User: I have a nanobody against a methylated-DNA--protein-cysteine methyltransferase from a Magnetococcales bacterium.

Target: MPLLKTKSGEISYQVKAGALTRLTWGNEYAKNCEDVNVSLELKNYFAGTLKKFNSKVEPEGTIFQKKVWQALLDIPYGTLVTYKDIAKKVNSHPRAVGGAVGKNPIPIIIPCHRVVGSNGALTGFSGGNGLPTKEILIQHEQQNINKEK

Starting nanobody: QVQLVESGGGLVQAGDSLTLSCAASGRTFSTYVMGWFRQHPGKEREFVASIWPITGSTYYADSVKGRFTISRDDVKNMVYLQMNSLKPEDTAVYYCAATGYRNLPGNPENADYWGQGTQVTVSS

This is the structural model for those sequences.
């Protein structure tokens, strides 16, 4: 099953034509076909040993949303950037970027948890239990940034 | 912005307990990972403990795990370090620190704000 218990909560994911399209907290996709490589990468991410996903993503969205989500994929593990930083990279402004970040259909793998407000505030997170889940992901990466293998 | 004032340091005997306090700035307190660092004579500051503002998750250096407890009081905007079973090796200046989410809270170079420090001396 494409369903994993993690420290951030139970997650399920959807793969279509060899690419991730959805990831959510809960068992919504538990009856879908498992991709053993995606499941292994998620397991290793939460074990603290995987720093970069090689699983392919194909999120559905507008051209602007996809541009923002691609910029998120470039944020290194264990680091954080601001909405302003992303806005500069995609030639937009923080409010529009915040909208796109909040609509990310594949959290964790598209690392929207790595984006914070300019004052350091987490501001929002639509996955799991909201801000507590975002903090768990940030904390997980920071704790494991020097863990190899 | 954020002001941090430590208190509670002093001279104690090995095996004793001591509680350090850190008074933090009001409402901006809730946007920082709060932590304690210590500096032994002639050494760099080293991580002791941290507490995260939303989940309340705590982390400890291996050298203090099981003996020290970090906590926070959101009503009073205080951070505490309860130090039990103190050893002479715990002798250091202890600093309260505030680290924004943008940086790793265990690295002293990443802290945004520091207190002035409080001396803890543990005699054998």
């Amino acid at each position: 099953m494409p369903l994993l218990k993690t420290k951030s909560g139970e997650i399920s994911y959807q793969v279509k034509a060899g690419a991730l399209t959805r990831l959510t907290w809960g068992n919504e996709y538990a009856k879908n076909c498992e991709d053993v490589n995606v499941s292994l990468e998620l397991k290793n991410y939460f074990a603290g040993t995987l720093k970069k996903f090689n699983s392919k993503v194909e999120p559905e969205g507008t051209i602007f949303q996809k541009k923002v989500w691609q910029a998120l994929l470039d944020i290194p593990y264990g680091t954080l950037v601001t909405y302003k930083d992303i806005a500069k990279k995609v030639n937009s402004h923080p409010r529009a970027v915040g909208g796109a970040v909040g609509k990310n259909p594949i959290p964790i793998i598209i690392p929207c948890h790595r984006v914070v407000g300019s004052n350091g505030a987490l501001t929002g997170f639509s996955g799991g239990n909201g801000l507590p889940t975002k903090e768990i992901l940030i904390q997980h990466e920071q704790q494991n940034i020097n863990k190899e293998k | 912005q954020v002001q941090l004032v430590e208190s509670g340091g002093g001279l104690v005997q090995a095996g004793d307990s001591l509680t350090l306090s850190c008074a933090a700035s009001g409402r901006t307190f809730s946007t920082y990972v709060m932590g304690w660092f210590r500096q032994h004579p002639g050494k760099e500051r080293e991580f002791v403990a941290s507490i995260w503002p939303i989940t309340g998750s705590t982390y400890y250096a291996d050298s203090v795990k099981g003996r020290f407890t970090i906590s926070r009081d959101d009503v009073k905007n205080m951070v505490y370090l309860q130090m039990n079973s103190l050893k002479p090796e715990d002798t250091a200046v202890y600093y309260c620190a505030a680290t924004g989410y943008r940086n790793l809270p265990g690295n002293p170079e990443n802290a945004d704000y520091w207190g002035q420090g409080t001396q803890v001396t543990v005699s054998s």

How does it sit?

Expert: The structures and binding changes described here are all computed; none is measured. Numbering runs sequentially along each chain, without an antibody scheme.

The nanobody's CDR2 lies along a target helix. Its Trp52 covers Glu135, Ile138, Gln139 and Gln142, while Ile54 and Thr55 gather around Pro132 and Glu135, and Ser57 and Tyr59 hydrogen-bond to Gln139. From CDR3, Tyr101 also reaches target Glu135, Arg102 forms a salt bridge with Asp85, and Leu104 rests against Gln142 and Ile145. This is our initial working design.

User: What does M34A+Y101F+E109D do?

Expert: It comes out behind in the prediction. The binder's Tyr101 lies against target Leu122, Glu135 and Ile138 and hydrogen-bonds to Glu135, whereas Met34 and Glu109 have no lasting target contact. Phenylalanine lacks the hydroxyl for that bond, but the mutant cannot be placed reliably, and any of the three mutations could be responsible.

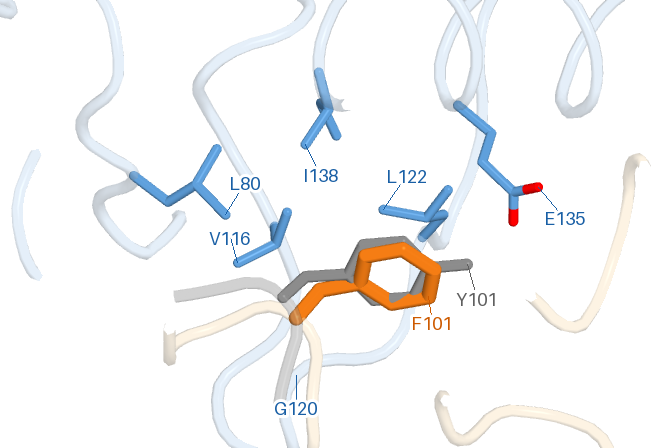
Y101F near target Leu122, Glu135 and Ile138, with the old side chain gray, the new one orange and target residues blue. In every panel, a dashed line is a polar contact in that particular model; some don't hold up in repeat predictions, and the text doesn't count them.

User: And Y101Q?

Expert: This also falls behind, with no dependable binding position. Glutamine can hydrogen-bond but has no ring to lay against target Leu122 and Ile138, suggesting that polarity alone is not enough.

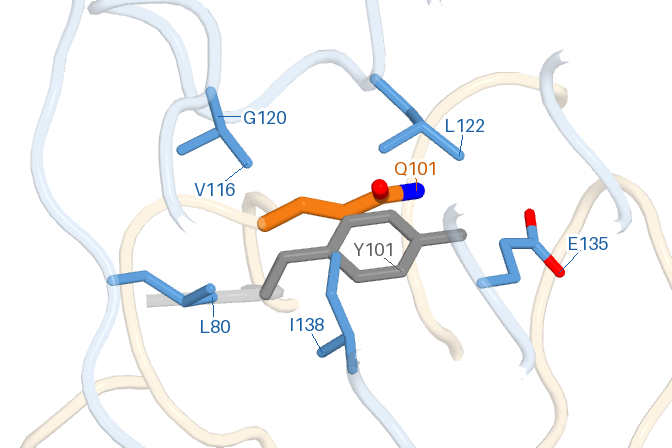
Y101Q with target Leu122, Glu135 and Ile138.

User: What about S57N+Y101K+R102K?

Expert: The prediction puts it far behind. It alters the binder side chains that bond to target Gln139, Glu135 and Asp85 all at once. Lysine could in principle pair with either acid, but the modelled complex is too uncertain to show what survives or which mutation matters.

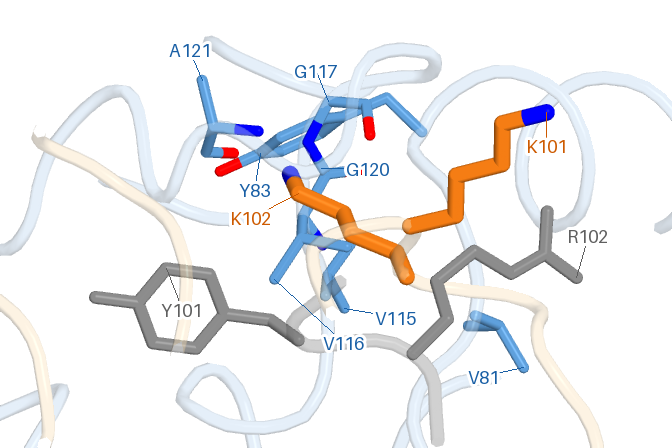
Y101K+R102K laid onto the earlier design's pose, near target Val81, Tyr83, Val116 and Gly120.

User: How does T55S fare?

Expert: It comes out behind. The binder's Thr55, in CDR2, touches target Pro132, Glu135 and Ile136, and bonds to Glu135 through both backbone and side chain. Serine keeps the hydroxyl, yet no reliable pose emerges, so threonine's methyl may supply packing or help orient that hydroxyl.

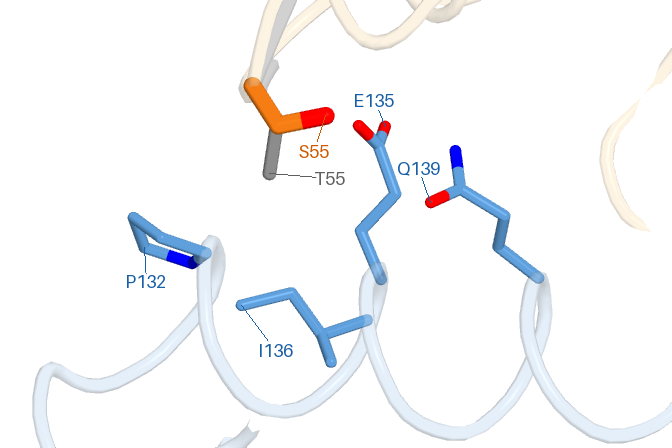
T55S laid onto the earlier design's pose, beside target Pro132, Glu135 and Ile136.

User: And T55M?

Expert: Methionine trails too, again with uncertain placement. It offers more nonpolar surface but no hydroxyl for target Glu135. Together with serine, it suggests that this spot needs both threonine's compact branched shape and its hydrogen bond.

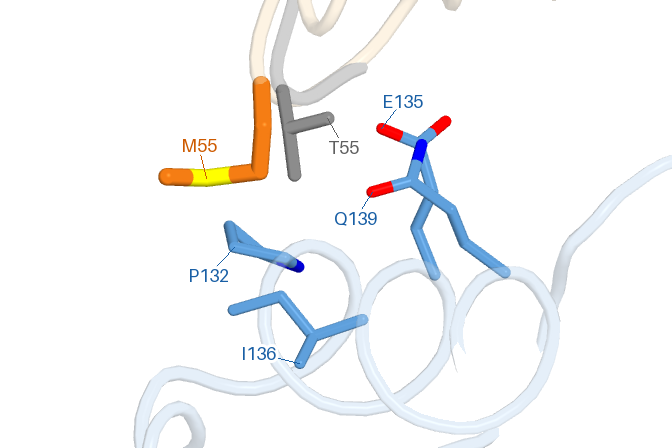
T55M with target Pro132, Glu135, Ile136 and Gln139.

User: What happens with Y59H?

Expert: It comes out about level in the prediction. Like tyrosine, histidine at this CDR2 position hydrogen-bonds to target Gln139 and Gln143 and leans on Gln143, so either polar ring seems to serve. Contacts with target Ile138 and Ile145 and the binder's Trp52 contact with Gln142 drop away at no clear cost. The working design keeps Tyr59.

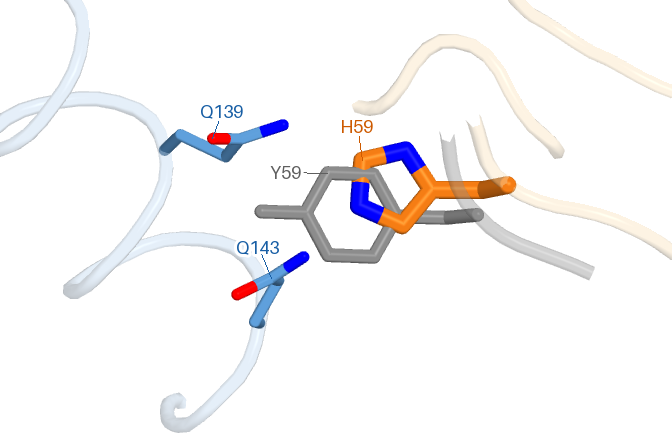
Y59H beside target Gln139 and Gln143.

User: What about I54V?

Expert: This mutant comes out far ahead and becomes the working design. Valine gives up isoleucine's contact with target Leu122 but keeps Leu131, Pro132 and the backbone bond to Glu135. In CDR3, the binder's Tyr101 gains contact and a backbone bond with target Gly120, and Arg102 bonds to the backbone of Asn119, while some contacts with Ile138 and Gln142 disappear. The smaller side chain may let the nanobody settle closer to that target loop.

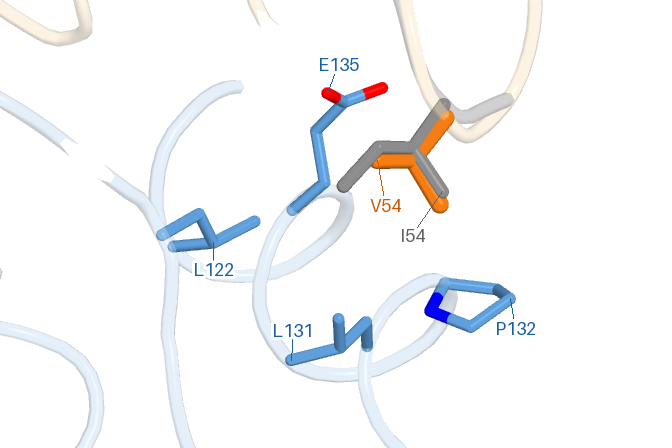
I54V among target Leu122, Leu131, Pro132 and Glu135.

User: And V54I+P108G+E109R?

Expert: It moves ahead of the valine design, and all three mutations carry forward. The restored Ile54 touches target Leu122 again. The binder's Arg102 now meets Thr82 and bonds to the backbone of Ser118, and Leu104 meets Gln142, while the bonds to Gly120 and Asn119 go.

Binder positions 108 and 109 have no lasting target contact before or after. Since isoleucine alone trails valine, the gain presumably comes from these CDR3 mutations, perhaps through loop flexibility or charge, though their roles cannot be separated.

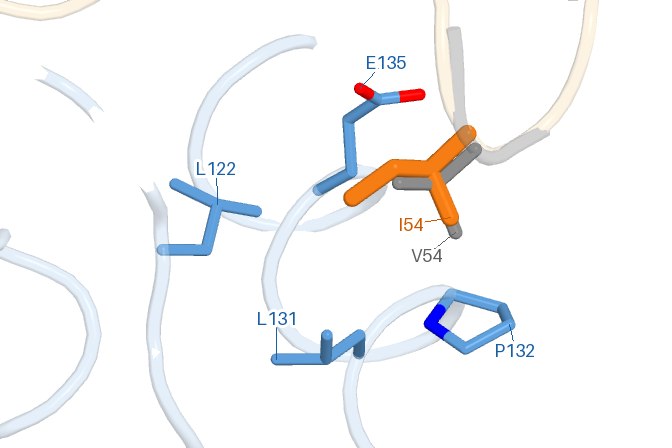
V54I among target Leu122, Leu131, Pro132 and Glu135.

User: What does T55H do here?

Expert: It lands far behind in the prediction. In the working design, Thr55 hydrogen-bonds to target Gln139 as well as Glu135. Histidine gives no trustworthy pose; its ring is probably too bulky for a spot so close to the helix.

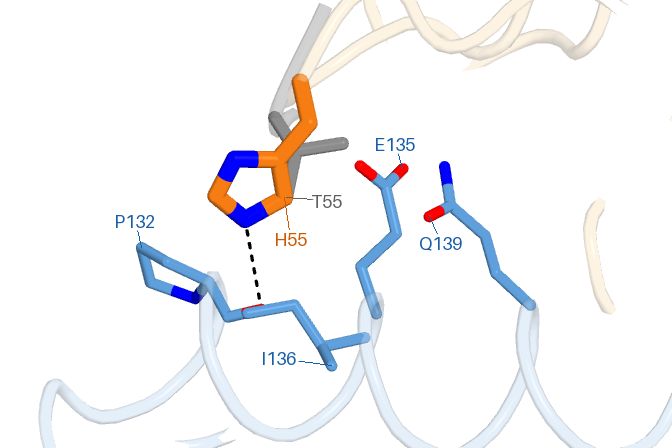
T55H with target Pro132, Glu135, Ile136 and Gln139.

User: How about I54W?

Expert: Tryptophan comes out far behind, and the nanobody's placement becomes uncertain. The binder's Ile54 fits among target Leu122, Leu131 and Pro132. That patch is nonpolar but apparently has little room for a double ring.

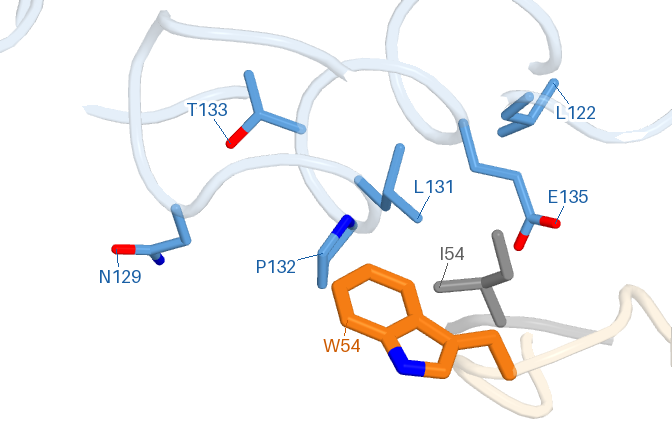
I54W laid onto the earlier design's pose, near target Leu122, Leu131, Pro132 and Glu135.

User: And P53Y+L104N+P105I?

Expert: That combination drops far behind. In the binder, position 53 still only grazes target Glu135, Asn104 touches Gln142 as leucine does, and Ile105 loses proline's faint contact with Gln142. Elsewhere, contact with target Leu122 and bonds to the backbones of Ser118 and Leu80 vanish. Replacing two prolines may disturb the loops' shapes, though no single mutation can be blamed.

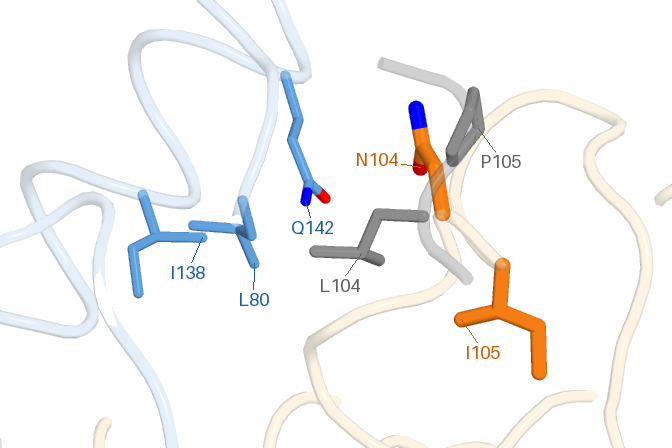
L104N+P105I near target Leu80, Ile138 and Gln142.

User: What about I54L?

Expert: Leucine comes out behind. It keeps target Leu131, Pro132 and the backbone bond to Glu135 but loses Leu122. Valine loses Leu122 too and fares well, so that contact is an incomplete explanation. The site may prefer branching next to the backbone, which valine and isoleucine share.

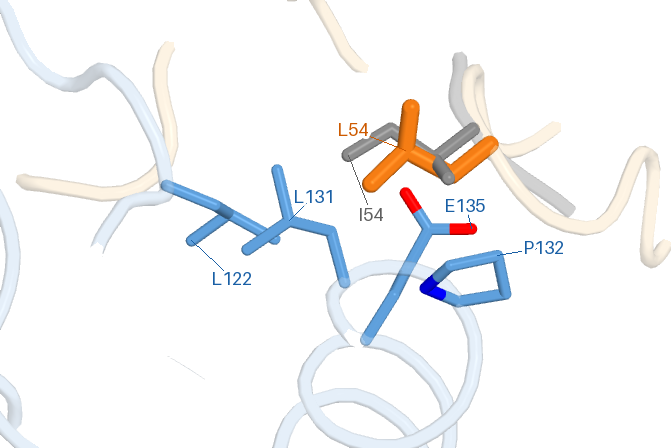
I54L among target Leu122, Leu131, Pro132 and Glu135.

User: How does N107L turn out?

Expert: It falls behind in the prediction. The binder's Asn107, in CDR3, touches target Thr79 and hydrogen-bonds to the backbone of Leu80. Leucine's side chain cannot make that bond and instead brushes Gln142 and Gln143. New contacts from binder Tyr101 to Gly120 and Leu104 to Leu80 apparently do not compensate.

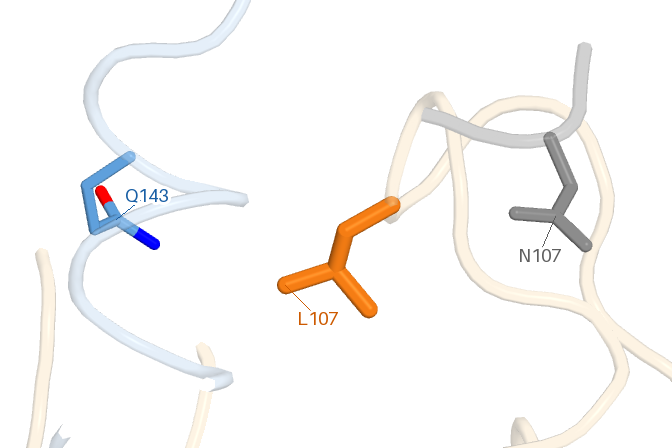
N107L near target Gln143, with the old binder laid onto the new pose.

User: And Y101R?

Expert: The prediction leaves it far behind, with no settled pose. Arginine might pair with target Glu135, but tyrosine both bonds to that acid and covers Leu122 and Ile138. A flexible, charged chain seems a poor substitute beside those nonpolar residues.

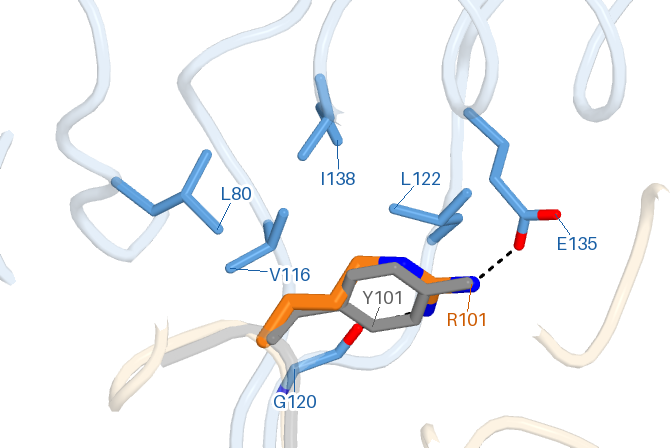
Y101R with target Leu122, Glu135 and Ile138.

User: What does I54L+T55P+S57D do?

Expert: It comes out far behind and cannot be placed with confidence. Pro55 lacks both the hydroxyl and the backbone NH that threonine offers target Glu135, and Asp57 adds negative charge where serine bonds to Gln139, near that same acid. Leu54 already trails alone, and the others' shares are unresolved.

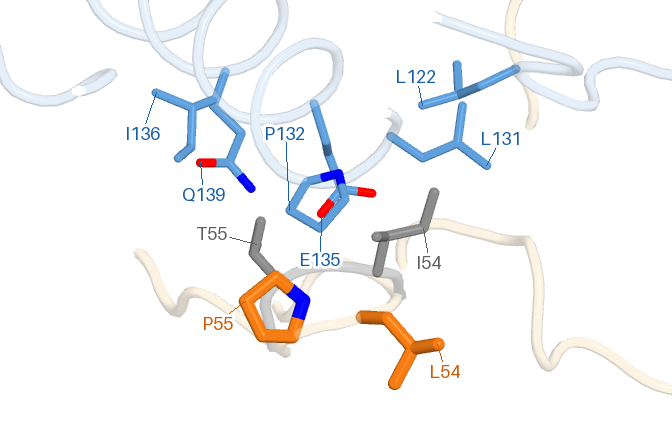
I54L+T55P laid onto the earlier design's pose, near target Leu131, Pro132, Glu135 and Gln139.

User: What about R102S?

Expert: Serine ends up behind. The binder's Arg102 lies against target Thr82, Ser118 and Gly120 and bonds to the backbone of Ser118, whereas serine only skims this surface. Binder Tyr101 and Leu104 pick up nearby contacts, but Ser57 loses its bond to target Gln139. Serine is probably too small to fill the space.

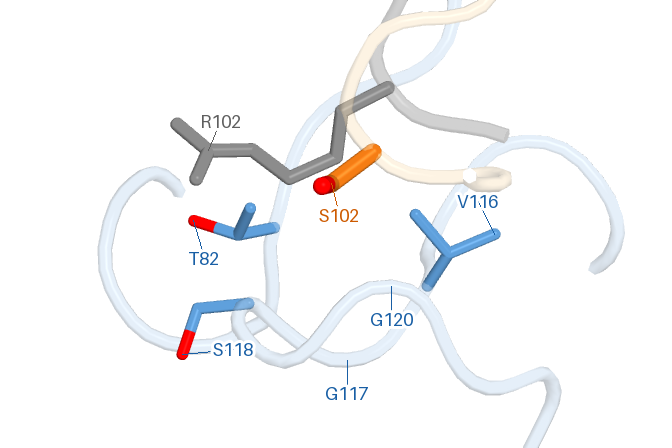
R102S near target Thr82, Val116, Ser118 and Gly120.

User: And R102L?

Expert: Leucine comes out ahead in the prediction and joins the working design. It gives up the bond to target Ser118, keeps Thr82 and Gly120, and adds Leu80, Val81 and Val116. The binder's Tyr101 also gains Leu80, trading away its packing against Glu135 while keeping the hydrogen bond. Filling this largely nonpolar patch appears to be worth more than arginine's charge and bonding.

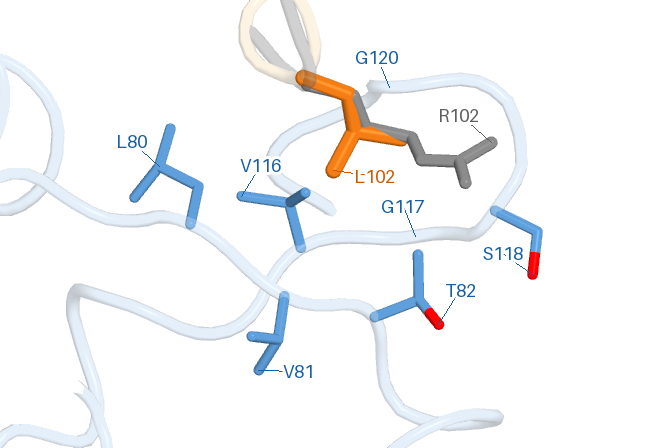
R102L among target Leu80, Val81, Thr82, Val116 and Gly120.

User: Which design is best overall?

Expert: The one carrying R102L+P108G+E109R, with position 54 back at isoleucine. It is far ahead of the start in predicted binding, and its interface is modelled with confidence.

Its sequence: QVQLVESGGGLVQAGDSLTLSCAASGRTFSTYVMGWFRQHPGKEREFVASIWPITGSTYYADSVKGRFTISRDDVKNMVYLQMNSLKPEDTAVYYCAATGYLNLPGNGRNADYWGQGTQVTVSS

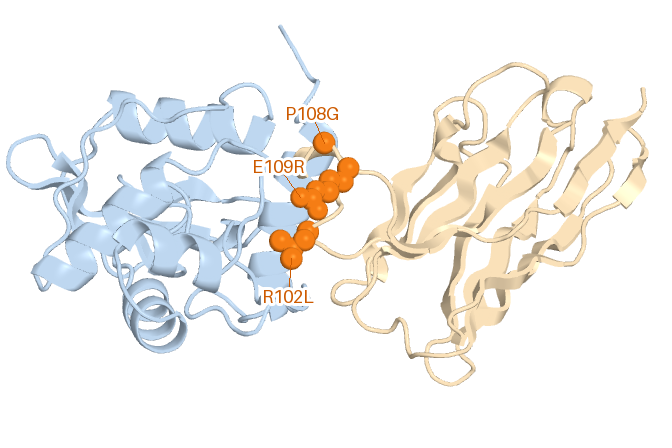
The whole final complex, target pale blue and binder pale orange, with side chains that differ from the start as orange spheres.

User: What does this target want from a binder?

Expert: The predictions favor a close-fitting CDR2 along the helix around target Glu135 and Gln139. Binder position 54 suits valine or isoleucine, and 55 suits threonine, with its small branch and hydroxyl. Position 59 accepts tyrosine or histidine beside the glutamines. Trp52 and Ser57 also contact this helix, though Trp52 is never varied and Ser57 changes only in combinations.

In CDR3, they favor tyrosine at 101, covering target Leu122 and Ile138 while bonding to Glu135; leucine at 102, against Leu80, Val81 and Val116; and asparagine at 107, bonding to the backbone of Leu80. Gly108 and Arg109 appear helpful together without steadily touching the target.

The predictions argue against bulky rings at binder positions 54 and 55, leucine at 54 or 107, serine at 55 or 102, and methionine at 55. They also discourage replacing Tyr101 with a flexible polar or positive side chain, even with target Glu135 so close.